# Nanobody design against a Fusobacteriaceae ABM domain-containing protein

Target sequence: MILIIAKALVKDESLELFKREALELVKNSRGEDGCIEYSVYEDQEKSSVMTFVEKWEDRAAIEKHEGTEFFKEKIGRLISYSENIEITLNSEVL

Starting nanobody, numbered sequentially like the target: QVQLQESGGGLVQAGGSLRLSCAASGNSDAMYAAGWYRQAPGKEREFVAAIFLADGTVYADSVKGRFTISRDNAKNTVYLQMNSLKPEDTAVYYCASFRDGYWGQGTQVTVSS

A model of the two together, with the target as the first chain:
Amino acid sequence: MILIIAKALVKDESLELFKREALELVKNSRGEDGCIEYSVYEDQEKSSVMTFVEKWEDRAAIEKHEGTEFFKEKIGRLISYSENIEITLNSEVL
Amino acid sequence: QVQLQESGGGLVQAGGSLRLSCAASGNSDAMYAAGWYRQAPGKEREFVAAIFLADGTVYADSVKGRFTISRDNAKNTVYLQMNSLKPEDTAVYYCASFRDGYWGQGTQVTVSS
Repeated sequence: MILIIAKALVKDESLELFKREALELVKNSRGEDGCIEYSVYEDQEKSSVMTFVEKWEDRAAIEKHEGTEFFKEKIGRLISYSENIEITLNSEVL
Repeated sequence: QVQLQESGGGLVQAGGSLRLSCAASGNSDAMYAAGWYRQAPGKEREFVAAIFLADGTVYADSVKGRFTISRDNAKNTVYLQMNSLKPEDTAVYYCASFRDGYWGQGTQVTVSS
């Protein structure tokens, strides 16, 4: 199981558009094989900071997700709305 | 620690080509999600191109069809092939590893008419 934490510092003028596109990405991703969890969160104090929390069965599931045309289209817009993006992949501590 | 080393910038005539390279050291997965940004004098830094684990690529509208991002996993290196260059492409180009939010120091690209 792999946990992905992705943080975006969203441009203030794009925040509403970012949230709309992000919710579509979340809804579509939750239906994909190997997706255990997919959600997006707004920082309670810095609303321009948006965090995706994703859980995937394995790396192959992530690669399949990132290869879809839906993902490529949505992520391109989300990146364009953002000043900075940071992504970490995390292993479960058992 | 990941360190990013950019190369390939320089002066080129309009219509010409350049190939930028960004090599990562210190982490074999540093470039699983990476991109290029640029900043022209007096302007905000803007997104140029990104590449993801499945070699999915995304481009800013201003460079679509002219720029190509690619990756060599064996070398932990990401490339930006820039064709049909225009004076508007003049900027400092920054490599970014989305892995941990690291940035390179930048390489200057100057396109003269």

Everything said here about binding comes from computed structures, not from measurements.

## F52Y, F98L and R99Y

The starting nanobody is the first reference. Its Phe52, in CDR2, packs against the target's Glu66, Phe71, Ile75 and Ile79. In CDR3, Phe98 rests on the target's Ile85 and Ile87 and forms a backbone hydrogen bond with Ile87, while Arg99 only grazes the same strand.

Substituting all three gives a far poorer predicted binder. The variant has no reliable pose, so the substitution responsible cannot be identified.

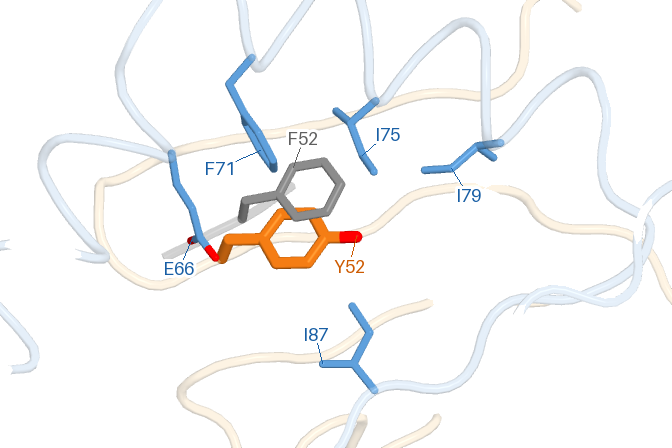
F52Y beside the target's Glu66, Phe71, Ile75 and Ile79, with the old side chain gray, the new one orange and target residues blue. The close-ups each come from a single predicted structure, whose polar contacts are dashed; the discussion ignores those that don't recur across predictions.

## Y32R

Tyr32, in CDR1, hydrogen-bonds to the backbone of the target's Ile87 and touches Leu89. With arginine here, computed binding barely moves. Both contacts disappear and the new positive charge sits near the target's Arg59, but the binder's Phe52 picks up Ile87, which may compensate.

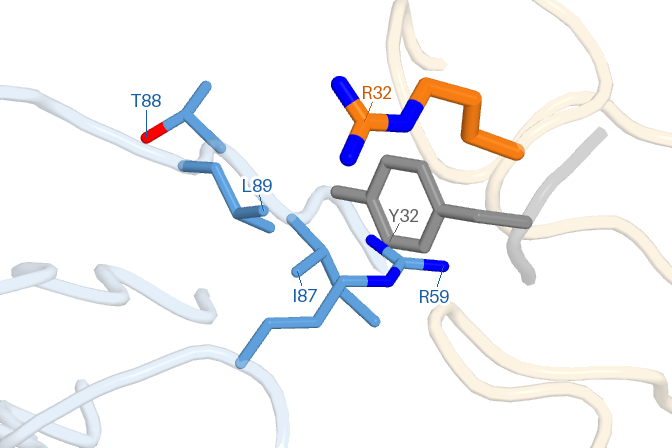
Y32R with the target's Arg59, Ile87 and Leu89.

## D29Y, F52R and F98Y

Asp29, in CDR1, has no lasting target contact, whereas Phe52 and Phe98 cover hydrophobic residues on the target's helices and strand, respectively. Computed binding drops sharply, and no dependable pose emerges. Burying arginine among nonpolar side chains could be costly, though this variant does not test it alone.

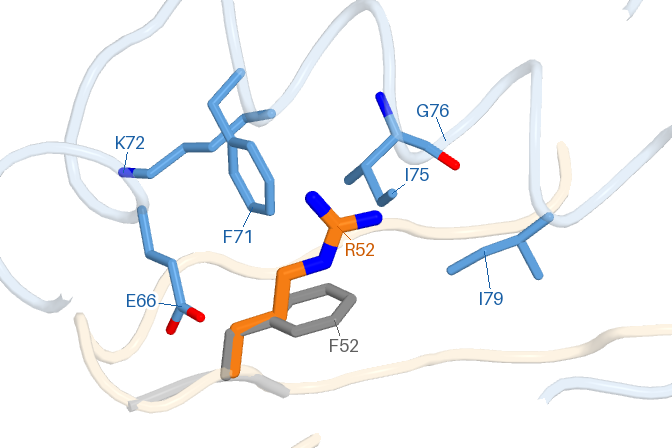
F52R laid onto the reference pose, among the target's Glu66, Phe71, Ile75 and Ile79.

## F52H

Histidine puts a smaller, more polar ring where Phe52 meets the target's Glu66, Phe71, Ile75 and Ile79. The variant is about level with the reference by the score. His52 keeps only Ile75, but gains elsewhere may offset this: the binder's Phe47, Arg99 and Asp100 engage the target's Ser80, Leu89 and Ile87 backbone, respectively.

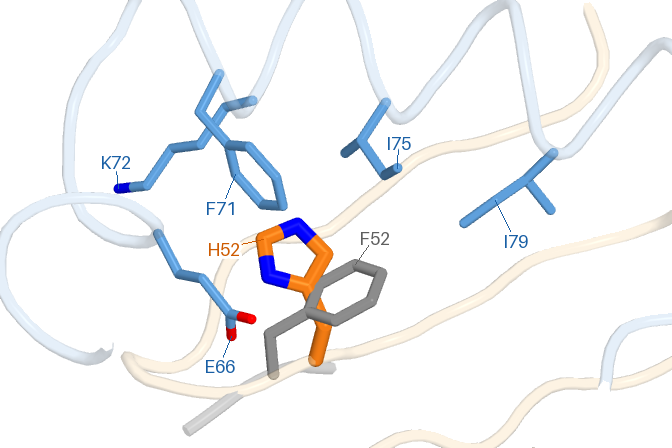
F52H with the target's Glu66, Phe71, Ile75 and Ile79.

## Y32W, L53T and F98V

Tyr32 and Phe98 both contact the target's strand around Ile87. Leu53, in CDR2, leans on the target's Arg59 and hydrogen-bonds to Glu66 through its backbone. This variant is greatly inferior by the score. It cannot be placed with confidence, leaving the cause unresolved.

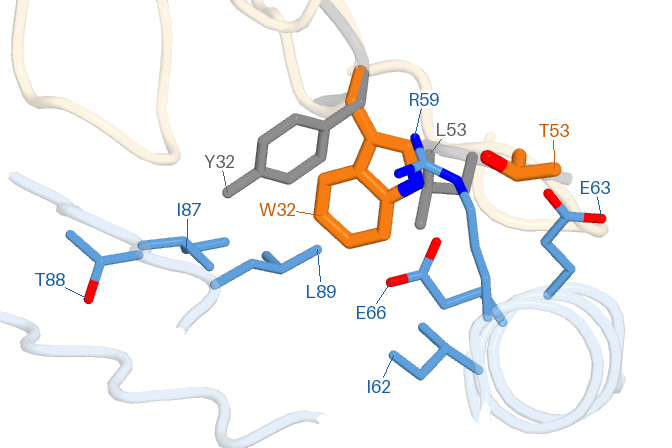
L53T and Y32W laid onto the reference pose, near the target's Arg59, Glu66, Ile87 and Leu89.

## A50I

Ala50, in CDR2, just reaches the target's Ile79. Enlarging it to isoleucine leaves computed binding essentially unchanged. Ile50 packs against Ile79 while the binder's Phe52 loses that contact, so one hydrophobic contact seems simply to replace another.

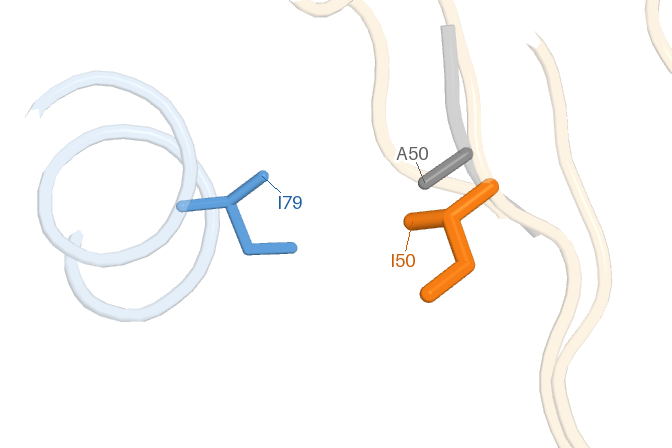
A50I next to the target's Ile79.

## D29Y, F52K and L53D

Here the non-contacting Asp29 becomes tyrosine, and charged residues replace Phe52 and Leu53, which lie against the target's helices. The result is a much poorer predicted binder with no trustworthy pose. Lysine may suit the patch around the target's Phe71 badly, and aspartate may be repelled by Glu66, but neither effect is isolated.

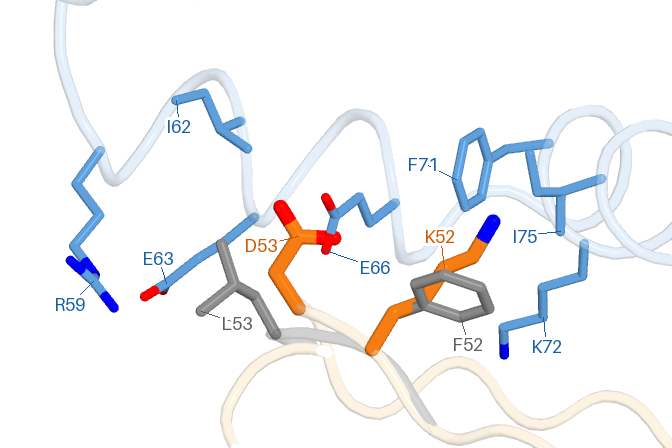
F52K and L53D laid onto the reference pose, near the target's Arg59, Glu66, Phe71 and Ile75.

## F52L, V58Y and F98I

Aliphatic side chains replace the rings of Phe52 and Phe98 on their hydrophobic patches. Tyrosine replaces Val58, a CDR2 residue touching the target's Lys72 and Gly76. Computed binding goes down, and the pose is too uncertain to explain why.

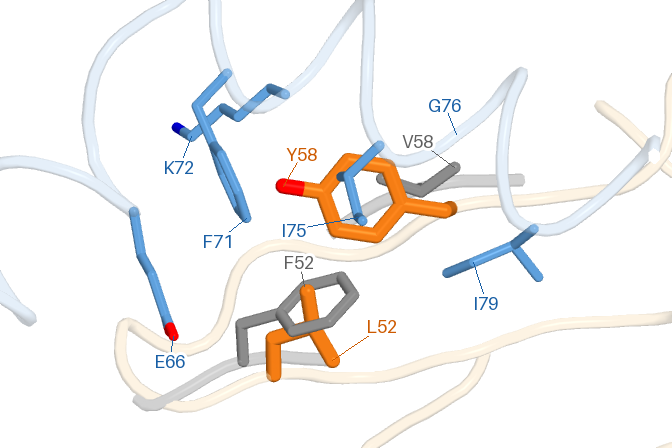
F52L and V58Y with the target's Phe71, Lys72, Ile75, Gly76 and Ile79.

## F52A, F98Y and D100G

This variant trims Phe52 away from the helices, adds a hydroxyl to Phe98 at the target's Ile85 and Ile87, and removes the side chain of Asp100, which brushes Glu86 and Ile87. It is a comparable predicted binder to the reference.

Ala52 has no stable contact, but Tyr98 preserves the phenylalanine's interactions. Gly100 bonds to the backbone of the target's Ile87, and the binder's Arg99 and Trp103 engage the target's Leu89 and Asn84. A better hold on the strand may make up for the missing ring.

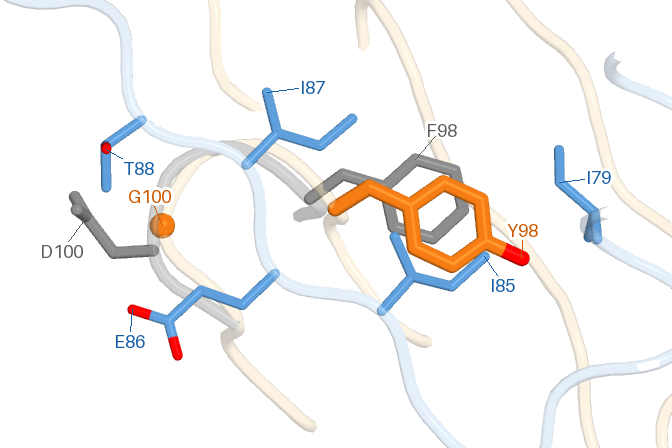
F98Y and D100G along the target's Ile85, Glu86 and Ile87.

## G56A

Gly56, in CDR2, makes only glancing contact with the target's Lys72. Adding a methyl group gives a better predicted binder, which becomes the reference. Ala56 packs on the target's Glu66, although the binder's Phe52 loses Phe71. The methyl probably fills a small gap and may also stiffen the loop.

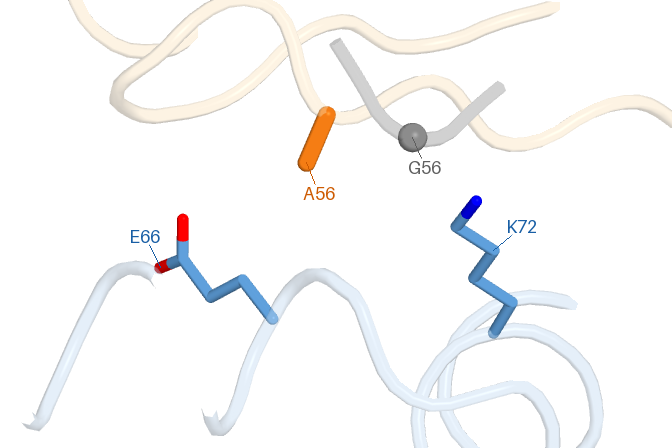
G56A with the target's Glu66 and Lys72.

## F52W

Phe52 now touches the target's Glu66, Ile75 and Ile79. Tryptophan here is neither superior nor inferior by the score.

The larger ring reaches Phe71 and Ile87 but gives up Ile79. The binder's Asp29 forms a salt bridge with the target's Arg59, Tyr32 moves its hydrogen bond from the target's Ile87 to Glu66, and Ala56 shifts from Glu66 to Lys72. These rearrangements appear to cancel out.

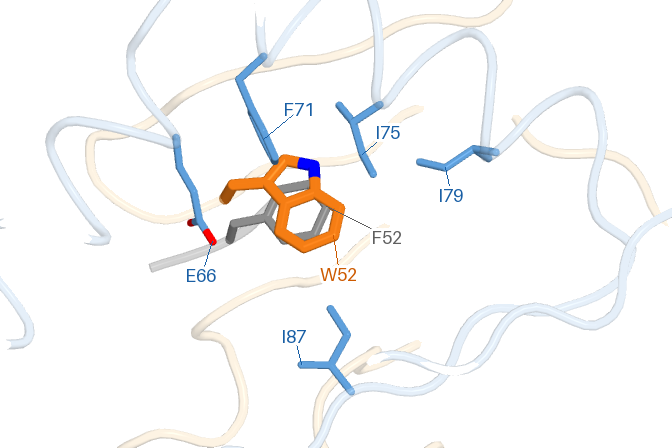
F52W among the target's Glu66, Phe71, Ile75, Ile79 and Ile87.

## F98I

Phe98 spans the target's Ile85 and Ile87 and pairs with the backbone of Ile87. Changing it alone to isoleucine lowers computed binding. Ile98 retains its interactions with Ile87 but loses Ile85, and the binder's Tyr32 loses its hydrogen bond. The shorter, branched side chain probably cannot cover the strand as a ring does.

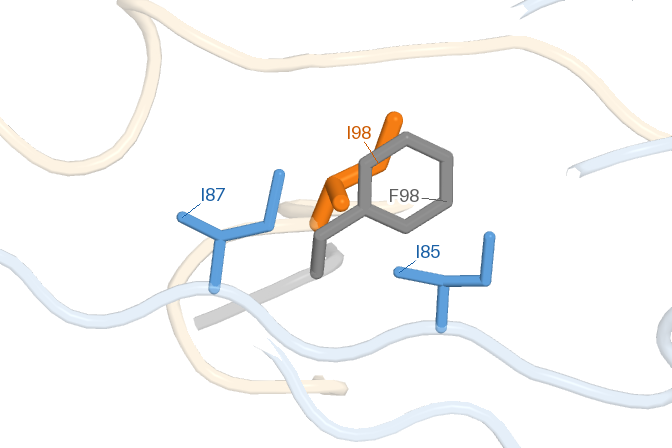
F98I against the target's Ile85 and Ile87.

## F52H with Ala56 present

Histidine again replaces Phe52, now in a reference carrying Ala56, where the ring contacts the target's Glu66, Ile75 and Ile79. This time the variant is a poorer predicted binder.

His52 touches Glu66 and Phe71 but neither isoleucine. Despite some gains nearby, the binder's Tyr32, Leu53 and Ala56 lose contacts with the target's Ile87, Ile62 and Glu66, respectively. Histidine may undo the packing that Ala56 provides, which would explain why it was tolerated earlier.

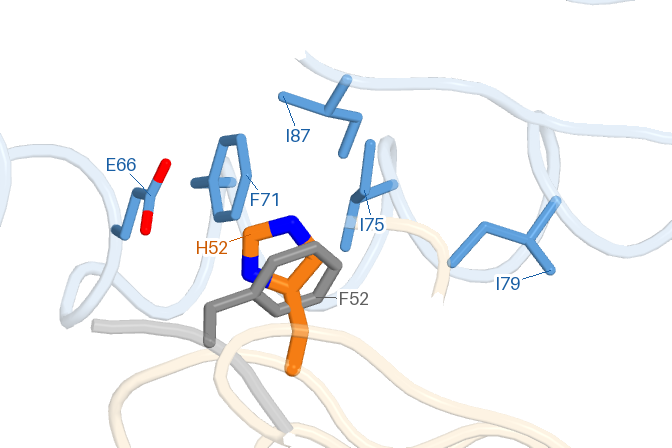
F52H near the target's Glu66, Phe71, Ile75 and Ile79.

## L53M

Leu53 lies against the target's Arg59, Ile62 and Glu63, with a backbone hydrogen bond to Glu66. Computed binding holds roughly steady with methionine. Met53 keeps these interactions and adds packing on Glu66, and the binder's Phe52 regains Phe71. The contacts do not explain why this brings no benefit.

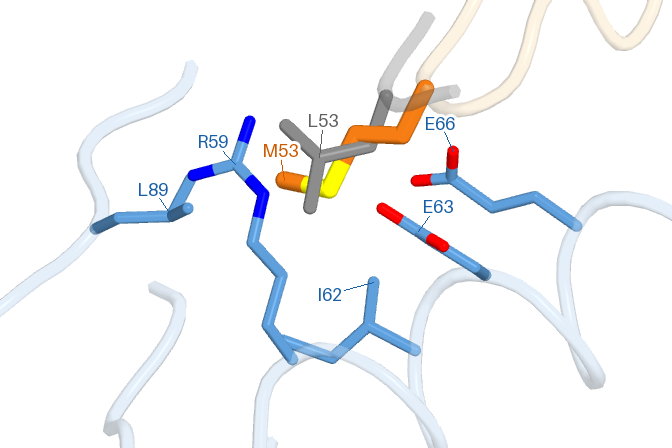
L53M with the target's Arg59, Ile62, Glu63 and Glu66.

## D29Y, F52M and A54M

Asp29 makes no stable contact, Phe52 sits on the target's Glu66, Ile75 and Ile79, and Ala54, in CDR2, touches only Glu63. The variant is superior by the score, and all three substitutions enter the reference.

Met54 stretches across the target's Arg59, Ile62, Glu63 and Glu66 and bonds to Glu66 through its backbone. Met52 packs on Phe71, while Tyr29 has no lasting partner. The binder's Phe98 gains Ile79, Tyr32 loses its contacts, and Leu53 leaves Ile62. Methionine at 54 plausibly fits the nonpolar portions of the helix's side chains, but the gain cannot be assigned to one substitution.

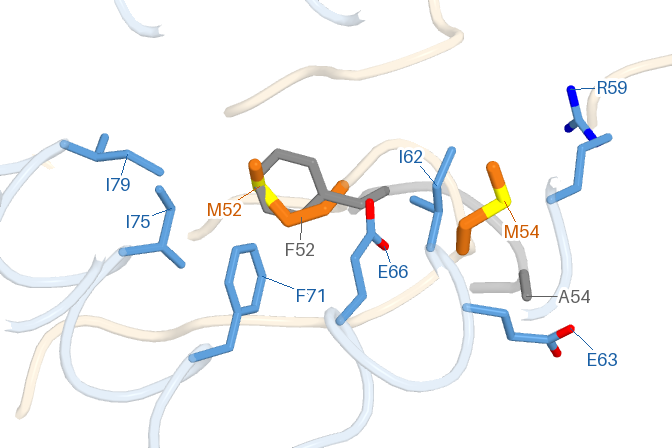
F52M and A54M with the target's Arg59, Ile62, Glu63, Glu66 and Phe71.

## L53V, S97Y and F98K

Leu53 now packs on the target's Ile4 and Ile87. In CDR3, Ser97 skims Ile85, and Phe98 covers Ile79, Ile85 and Ile87. With these three substitutions, computed binding goes down.

Val53 shifts to Leu89, Tyr97 finds no steady partner, and Lys98 retains only its backbone bond. The binder's Trp103 also loses its hydrogen bond to the target's Asn84. Lost hydrophobic packing at 98 is a likely contributor, consistent with F98I.

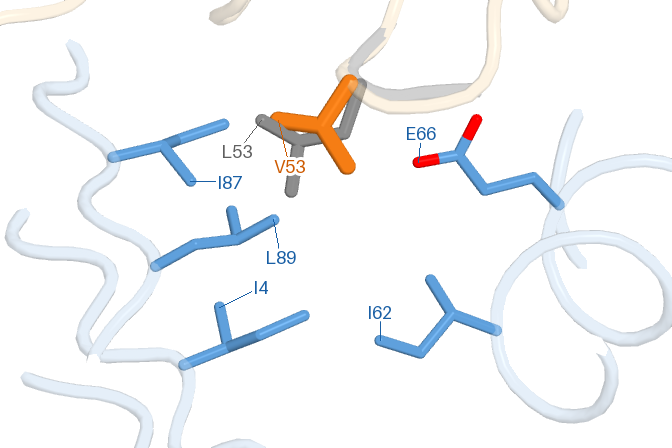
L53V with the target's Ile4, Glu66, Ile87 and Leu89.

## M54R, D100E and G101N

Met54 covers the target's helix from Arg59 to Glu66, while Asp100 and Gly101 in CDR3 lightly touch the strand near Glu86. The variant is a far poorer predicted binder.

Arg54 keeps only Glu63, Glu100 remains marginal, and Asn101 packs on Glu86. The binder's Met52, Ala56 and Trp103 lose contacts too, and a few gains elsewhere evidently fall short. Arginine may fit poorly beside the target's Ile62 and Arg59, although the CDR3 substitutions could share the blame.

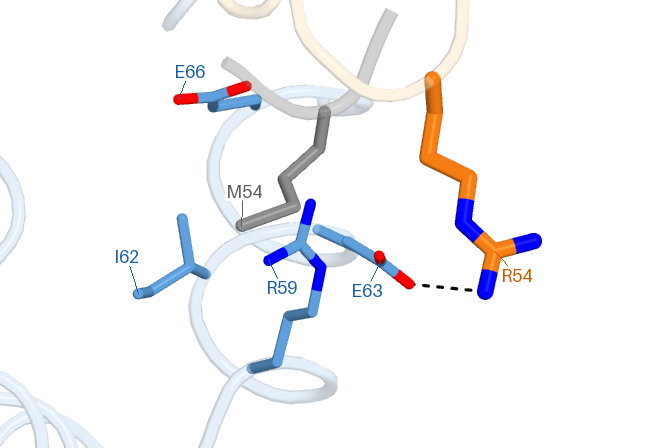
M54R with the target's Arg59, Ile62, Glu63 and Glu66.

## Y32E

Tyr32 has no persistent target contact in this reference. Replacing it with glutamate makes computed binding go up, and the substitution is carried forward.

Glu32 also lacks a steady contact, so the effect appears indirect. The binder's Arg99 gains a hydrogen bond to the backbone of the target's Ile87 and packing on Leu89, and Ala56 reaches Lys72, while Phe98 stops packing on Ile87. Long-range attraction to the target's Arg59 might help, but no salt bridge is seen.

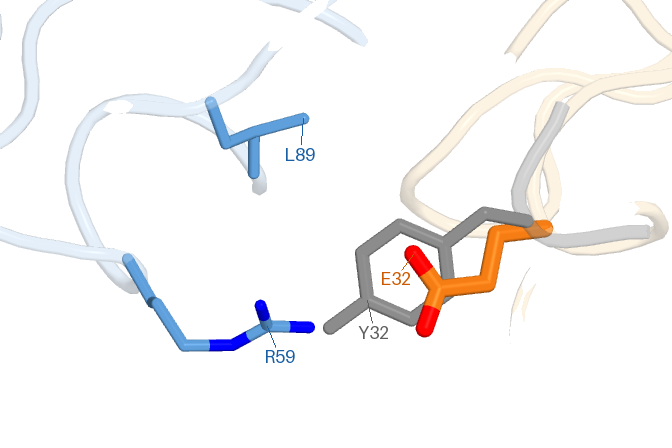
Y32E with the target's Arg59 and Leu89.

## M54N

A short, polar asparagine replaces Met54, which contacts the target's Arg59, Ile62, Glu63 and Glu66. By the score, the variant is far inferior.

Asn54 touches only Glu63 and hydrogen-bonds to its backbone. The binder's Leu53 moves from the target's Leu89 to Arg59 and Glu63, and Ala56 loses Glu66. This single substitution suggests that a new hydrogen bond cannot replace methionine's broad packing.

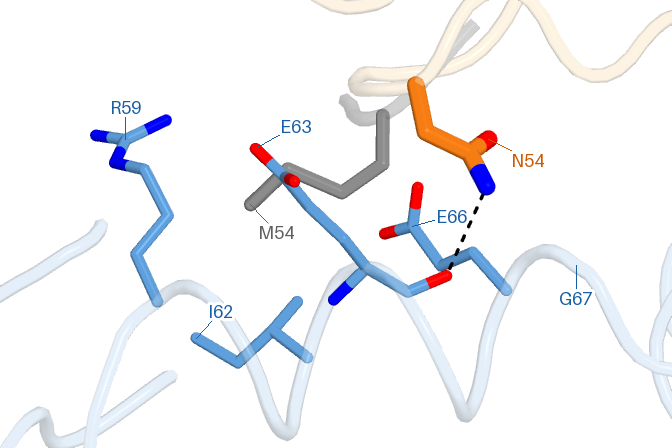
M54N with the target's Arg59, Ile62, Glu63 and Glu66.

## The resulting design

The best design carries D29Y, Y32E, F52M, A54M and G56A. It is a far better predicted binder than the starting nanobody, and its interface is modelled with confidence.

Final sequence: QVQLQESGGGLVQAGGSLRLSCAASGNSYAMEAAGWYRQAPGKEREFVAAIMLMDATVYADSVKGRFTISRDNAKNTVYLQMNSLKPEDTAVYYCASFRDGYWGQGTQVTVSS

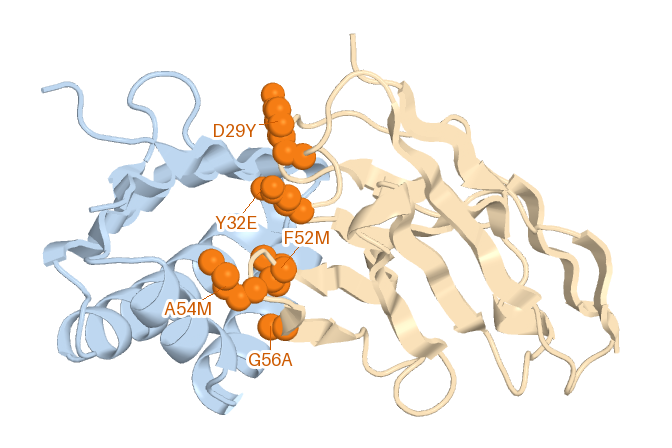
The final complex, with the target pale blue, the binder pale orange and side chains that differ from the start as orange spheres.

## What the predictions favor

On the target's helices, the predictions favor nonpolar packing from CDR2. The clearest preference is at binder position 54, where a long, flexible methionine covers the target's Arg59, Ile62, Glu63 and Glu66. Alanine at 56 adds packing on Glu66 and Lys72. Position 52 is more permissive: methionine meets Phe71 and Ile79 in the final design, and phenylalanine and tryptophan perform alike earlier on. The binder's Leu53 bonds to Glu66 through its backbone, while Phe47 and Val58 cover the target's Ile79 and Ser80, and Lys72 and Gly76, respectively.

Along the target's strand, they favor an aromatic ring at binder position 98, packing on Ile85 and nearby Ile79 while its backbone pairs with Ile87. The binder's Arg99 and Trp103 add hydrogen bonds to the target's Ile87 and Asn84. Glutamate is preferred over tyrosine at 32 in the final setting, whereas Tyr29 has no demonstrated role.

The substitutions to avoid are asparagine at 54, isoleucine at 98 and, with Ala56 present, histidine at 52. Charged residues at 52, 53, 54 and 98 also look unfavorable, though they appear only alongside other substitutions.